# Side-chain changes in a minibinder against a DUF6908 protein

The target was a DUF6908 domain-containing protein from Betaproteobacteria.

Target sequence: MAGFNSRGDLHQRIYKKLQTVIPDLQSIDNHGKSVVLGYMDLNLDVLRRGPTKTIIALSHYYKHPSGDMIADPDMVLAVYSDRAMAEALSYQDSFGYQEVYSQGGAMVDVRAKRELNQFLMQWLSNLIVQGHRIHSPEMTVMPNGAEHE

Starting binder sequence: MTEAELKRAAERILRAVEGKDADTLKKIFLVAIGYAREAERRGDEALLYALKWLIAKLYKMKERKKWQNQ

Backbone model:
Amino acid sequence: MAGFNSRGDLHQRIYKKLQTVIPDLQSIDNHGKSVVLGYMDLNLDVLRRGPTKTIIALSHYYKHPSGDMIADPDMVLAVYSDRAMAEALSYQDSFGYQEVYSQGGAMVDVRAKRELNQFLMQWLSNLIVQGHRIHSPEMTVMPNGAEHE
Amino acid sequence: MTEAELKRAAERILRAVEGKDADTLKKIFLVAIGYAREAERRGDEALLYALKWLIAKLYKMKERKKWQNQ
């Protein structure tokens, strides 16, 4: 159990920060977005929803002058709501790619596991400081007039 | 080829592979990354951007296929 204590703390902290960014994950059907002036938009995709495990993607895209949207980055996470834990599964930016588990989950890339979860923790901390929050579409109703200008 | 023609070609590729399983999509995705690195080395910016777009779409498609078939 020696390694469990230090690594379990990280995954629980990731989950807690994730709840801050996405307080109503259970209410989001497929997609969510957070827009904060001065920062890249944060996008959420729900890839699979199970009773104890939800798979999501968090991403930033920037718009190239040509109009094309380029990922920077796109990360897939597993969220274990019943255990209050979350972890990184894979990561993509431009032409970089890492995955933690392969061969149907039989193999683990220990370096990717460490690096991606440390990155995810820092990324979520930055998103919180920047003020990113993703709400269900029904909860994002704007005050009068601003949305229609 | 122009940027617009390269983008349409990338869109055709994406549609053509939509039915493939997650493992096949991952192989195609990794091949596309190789082409993007070569385009960058050659300074072929139009191809590079079309490939970056395609790579982002392939990554998402393979992840959706992986988890939606669980």

All structures and outcomes here came from computational prediction rather than from measurement.

1. Binder I33, in helix 2, lay against target F95. Swapping in I33Q gave a stronger predicted binder. The glutamine rested on target S94 and G96 and hydrogen-bonded to their backbone, which an isoleucine side chain cannot do, so this spot probably rewarded a polar group. I33Q was carried forward in the best design so far.

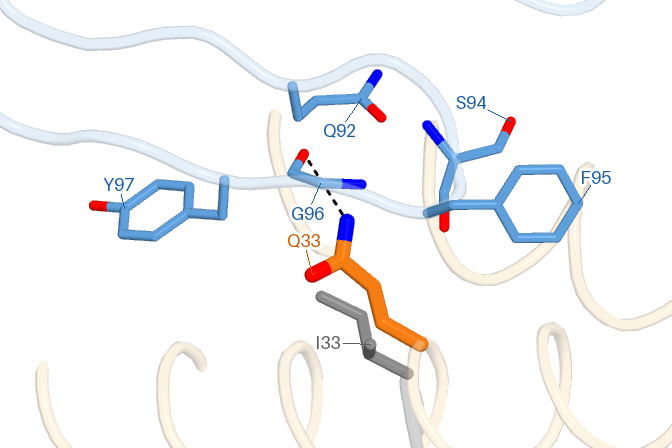
I33Q beside target S94, F95 and G96, with the old side chain gray, the new one orange and target residues blue. Throughout, dashed lines are the polar contacts of just the one model drawn; the discussion ignores those that don't recur across predictions.

2. Binder R37, a turn further along, touched target F95 and hydrogen-bonded to its backbone. In the R37Q mutant, the predicted interaction was greatly weakened. Glutamine only grazed F95, perhaps because it is shorter and lacks the positive charge that suits an aromatic ring or a backbone carbonyl.

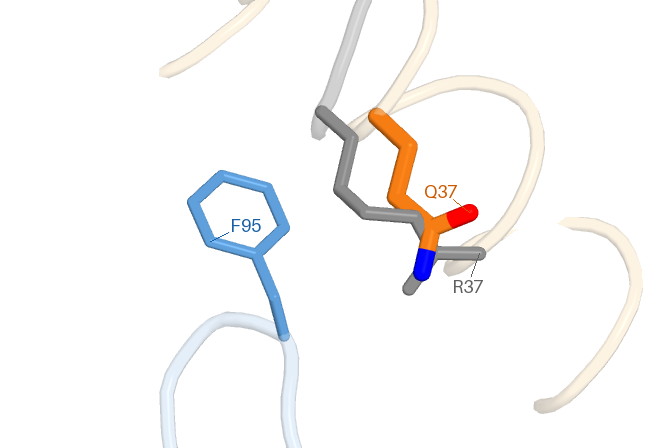
R37Q beside target F95.

3. Binder Q33 hydrogen-bonded to the backbone of target S94 and G96. Modeling suggested that, upon Q33L, the binder lost affinity. Leucine made only faint contact with target residues 94 to 97. Like the original isoleucine, it offered no side-chain hydrogen bonds, which supported the case for keeping glutamine.

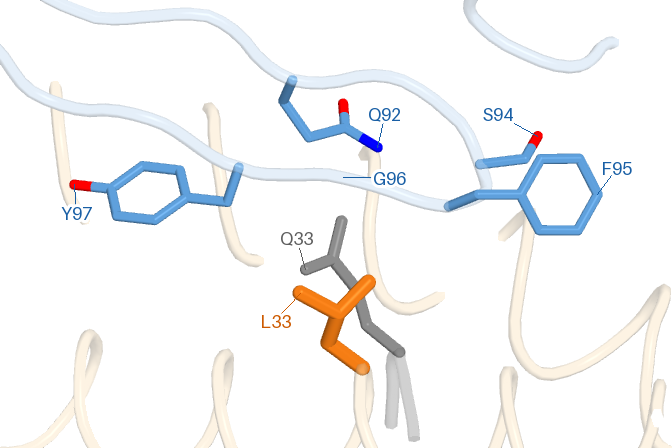
Q33L beside target S94, F95, G96 and Y97.

4. K26V/L48R replaced binder K26, which touched target Y97 and formed a salt bridge with E99, and binder L48, which touched target F95. Here the changes sharply lowered predicted affinity. Valine hardly reached Y97, and arginine found no lasting partner. Losing either the salt bridge or the hydrophobic contact could have been responsible.

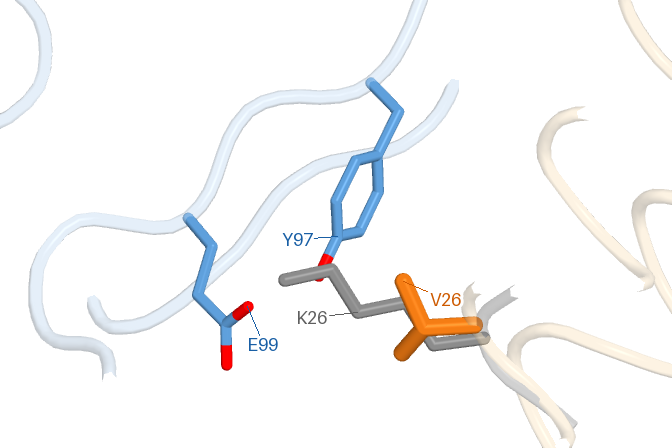
K26V beside target Y97 and E99.

5. Binder E63, in helix 3, lay against target V76 and hydrogen-bonded to S90. Put simply, E63F was predicted to make the binder stick much less tightly. The ring settled on target Y97 instead, while binder K26 and L30 lost their contact with that tyrosine. A bulky group unable to bond to S90 apparently disturbed the fit.

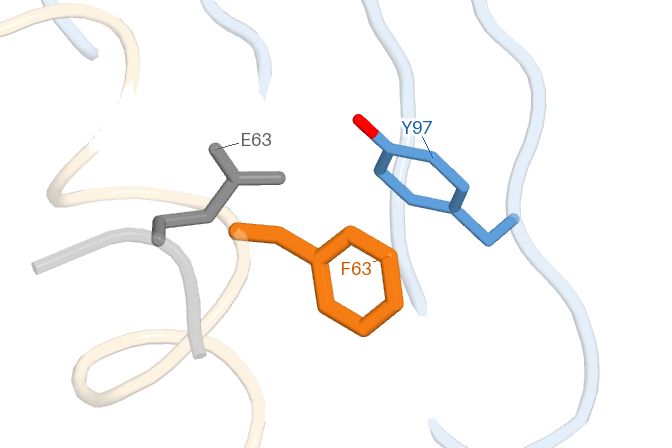
E63F beside target Y97, with the old binder laid onto the new pose.

6. K52Y/R64M altered binder K52, which touched target I70, S94 and F95, and binder R64, which touched target L47 and formed a salt bridge with D45. This mutant was a far weaker predicted binder than the best design so far. It could not be placed reliably on the target, so contacts offered no explanation. Both changes removed a positive charge, but their effects could not be separated.

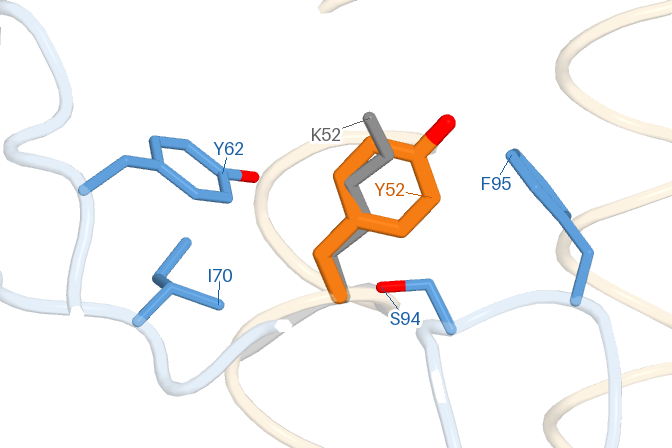
K52Y near target Y62, I70, S94 and F95, with the mutant laid onto the earlier design's pose.

7. Binder A36 sat against target F95. Swapping in A36I left a weaker predicted binder. Isoleucine only brushed target S94, and nearby binder Q33 lost its hydrogen bond to the G96 backbone. The branched side chain probably needed more room than this position allowed.

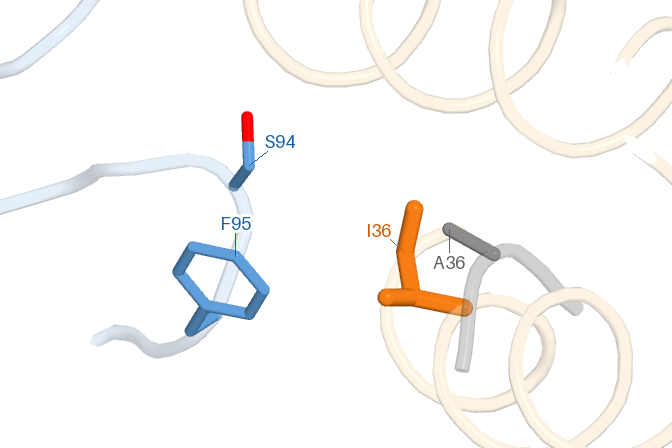
A36I beside target S94 and F95.

8. K52F changed only the binder lysine that lay against target I70, S94 and F95. In this mutant, the predicted interaction was greatly weakened. No trustworthy binding arrangement emerged, showing that an aromatic ring here could upset the model even with binder R64 intact.

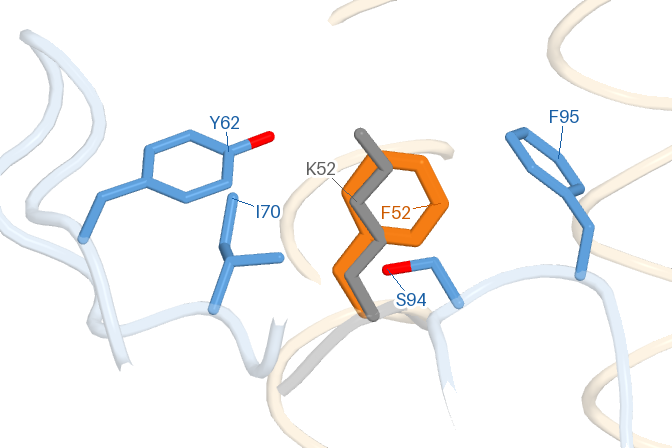
K52F near target Y62, I70, S94 and F95.

9. K52V put a small, branched residue in place of that same lysine. Modeling suggested that the binder lost much of its affinity. Its position on the target was again uncertain. Since valine fared poorly alongside the aromatics, bulk alone seemed an unlikely cause, and lysine's reach, flexibility or charge probably mattered.

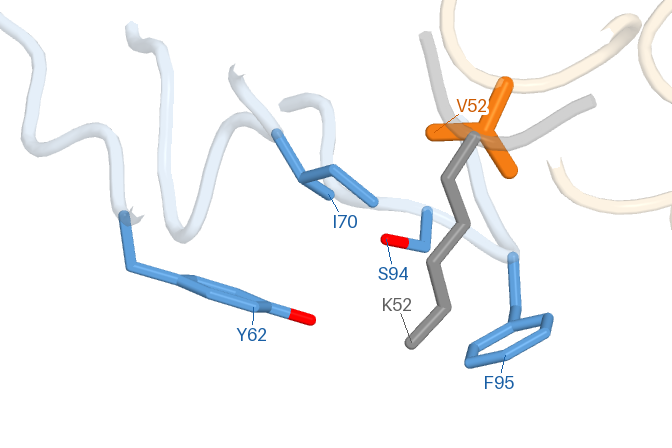
K52V near target Y62, I70, S94 and F95.

10. R37Y/I55F replaced binder R37, which held target F95, and binder I55, which touched target S94. Together, the changes steeply lowered predicted affinity. The complex was too uncertain for its contacts to be read. Two new rings may have crowded this target loop, though neither could be blamed individually.

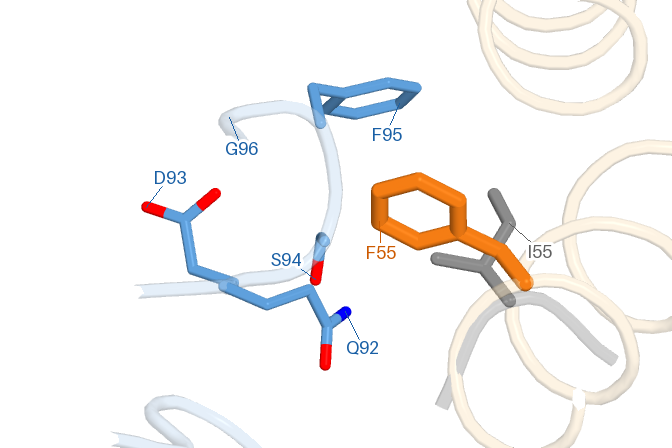
I55F near target Q92, D93, S94, F95 and G96.

11. F29L/K60R altered binder F29, which touched target Q92 and Y97, and binder K60, which formed salt bridges with target D45 and D74. This pair was predicted to make the binder stick more tightly. Leucine kept the Y97 contact. Arginine kept the salt bridges, lay against both aspartates and added a hydrogen bond to target S59. Its broad guanidinium group plausibly suited this acidic patch, but neither change was tested alone. Both joined I33Q in the best design so far.

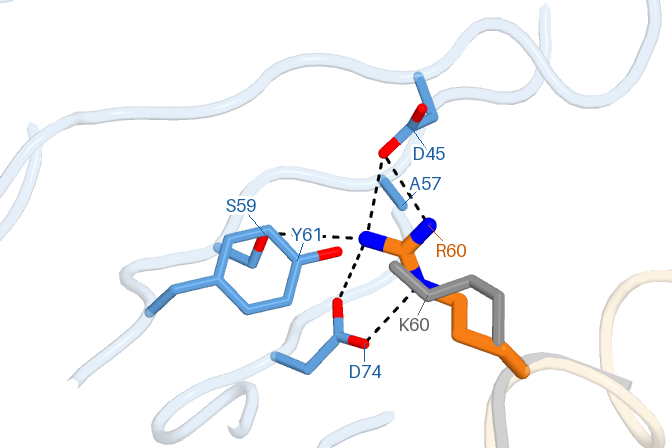
K60R beside target D45, S59 and D74.

12. K26Y/L30I changed two binder residues that touched target Y97, of which K26 also formed a salt bridge with target E99. The mutant came out as a much weaker predicted binder than the best design so far. Tyrosine still met Y97 but could not supply the salt bridge, and isoleucine scarcely reached Y97. As with K26V/L48R, lost charge pairing was a plausible but unisolated cause.

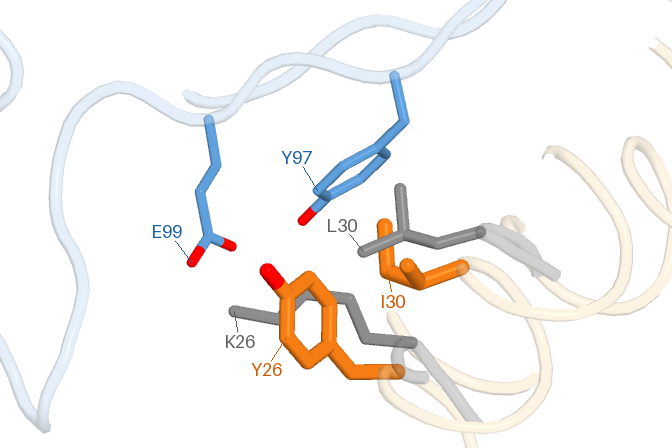
K26Y/L30I beside target Y97 and E99.

13. Y59F/K62E replaced binder Y59, which nestled among target D74, V76, S90, Y91, Q92 and Y97, and binder K62, which hydrogen-bonded to target Y97. Swapping in this pair gave a far weaker predicted binder. Phenylalanine touched target D74, Q92 and D93 but lacked tyrosine's hydrogen bonds to S90 and the backbone of V76, S90 and Y91. Glutamate made no persistent contact. The missing hydroxyl, the reversed charge or both may have been costly.

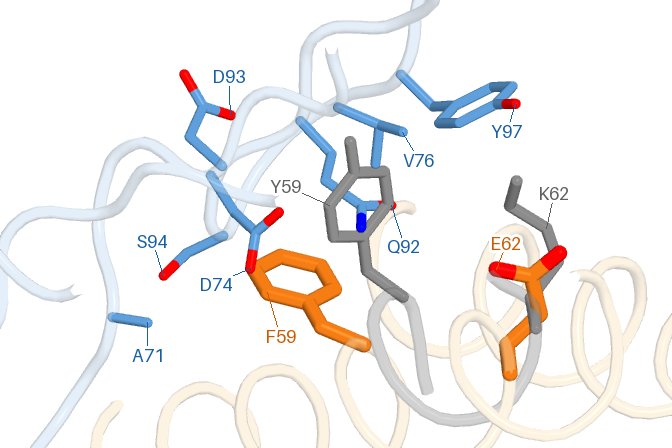
Y59F/K62E near target D74, V76, Q92, D93 and Y97.

14. R37K changed the binder arginine that touched target F95 and bonded to its backbone. In this mutant, the predicted interaction was essentially preserved. Lysine stayed against F95 without the hydrogen bond. Set beside R37Q, this suggested that a long, positive side chain mattered more than that bond. R37 was retained.

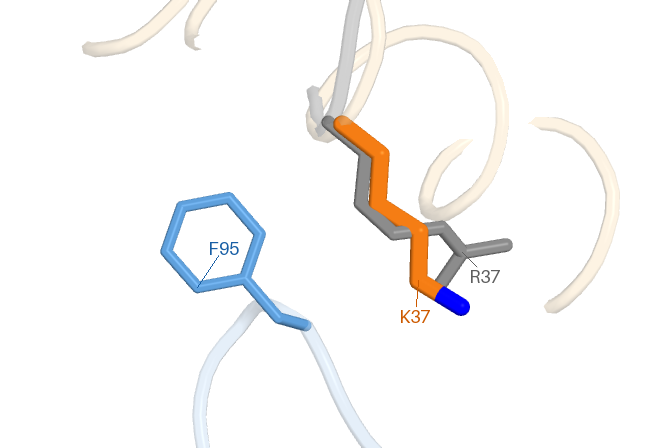
R37K beside target F95.

15. K7E/Y59S altered binder K7, in helix 1, which formed a salt bridge with target D68, and Y59, with its hydrogen bonds to the target's strands. Modeling suggested a large loss of affinity. Glutamate brought a like charge close to D68. Serine hydrogen-bonded to target D74 and Q92 but gave up most of tyrosine's contacts. Repulsion and the missing ring could each have contributed.

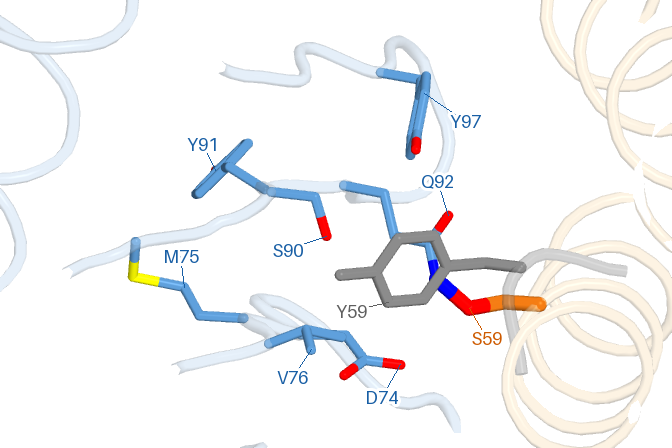
Y59S near target D74, V76, S90, Y91, Q92 and Y97.

16. Binder L29 rested on target Y97. Here, L29M left predicted affinity about unchanged. Methionine made the same contact, suggesting that either of these similarly sized hydrophobic residues would serve. L29 was retained.

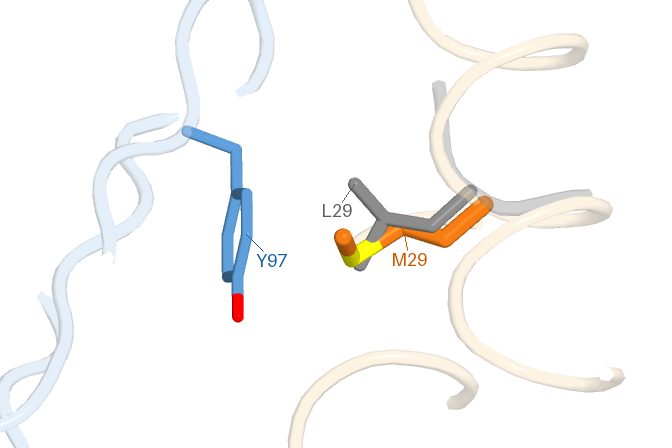
L29M beside target Y97.

17. L30W/E63T replaced binder L30, which touched target Y97, and binder E63, which touched target V76 and hydrogen-bonded to S90. The pair was predicted to make the binder stick far less tightly. Tryptophan had no stable partner, and threonine touched target L47 instead. As with E63F, the S90 bond from this position was gone, although the bulky tryptophan may have shared the blame.

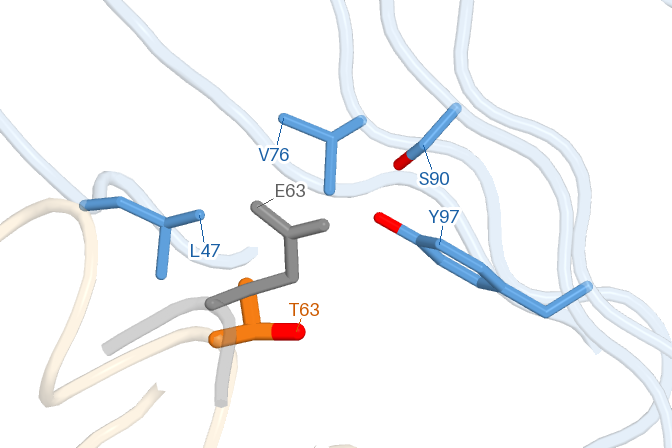
E63T near target L47, V76, S90 and Y97.

The best design overall was mutant 11, carrying F29L/I33Q/K60R. Its modeled interface was confident, and its predicted binding was far better than the starting design's.

Final binder sequence: MTEAELKRAAERILRAVEGKDADTLKKILLVAQGYAREAERRGDEALLYALKWLIAKLYRMKERKKWQNQ

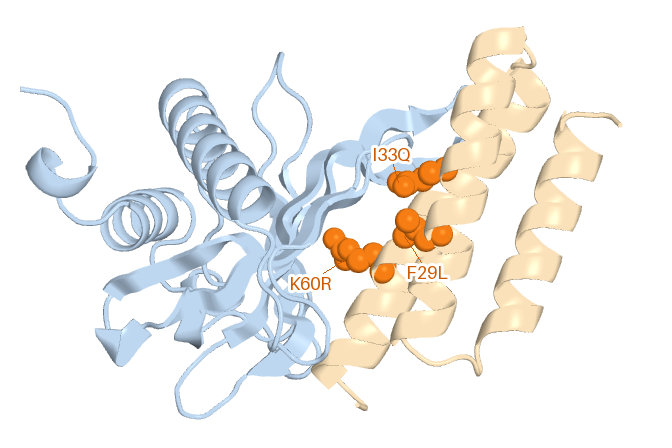
The whole final complex, with the target pale blue, the binder pale orange and the side chains that differ from the start as orange spheres.

Around the target's S94–G96 loop, the predictions favored glutamine at binder position 33 for backbone hydrogen bonds, a small residue at 36, arginine or lysine at 37, and lysine at 52. Against target Y97, leucine or methionine served at binder position 29.

Along the target's strands, they favored glutamate at binder position 63 to engage S90. With less certainty, because the changes came in pairs, they also favored tyrosine at 59, arginine at 60 facing target D45 and D74, lysine at 26 facing target E99, and leucine at 30. Binder W67 lay against target L47, R48, I55 and L89 but was never varied.

The predictions argued against hydrophobic replacements at binder positions 33, 52 and 63, added bulk at 36 and, more tentatively, removing or reversing positive charges that faced the target's acidic residues.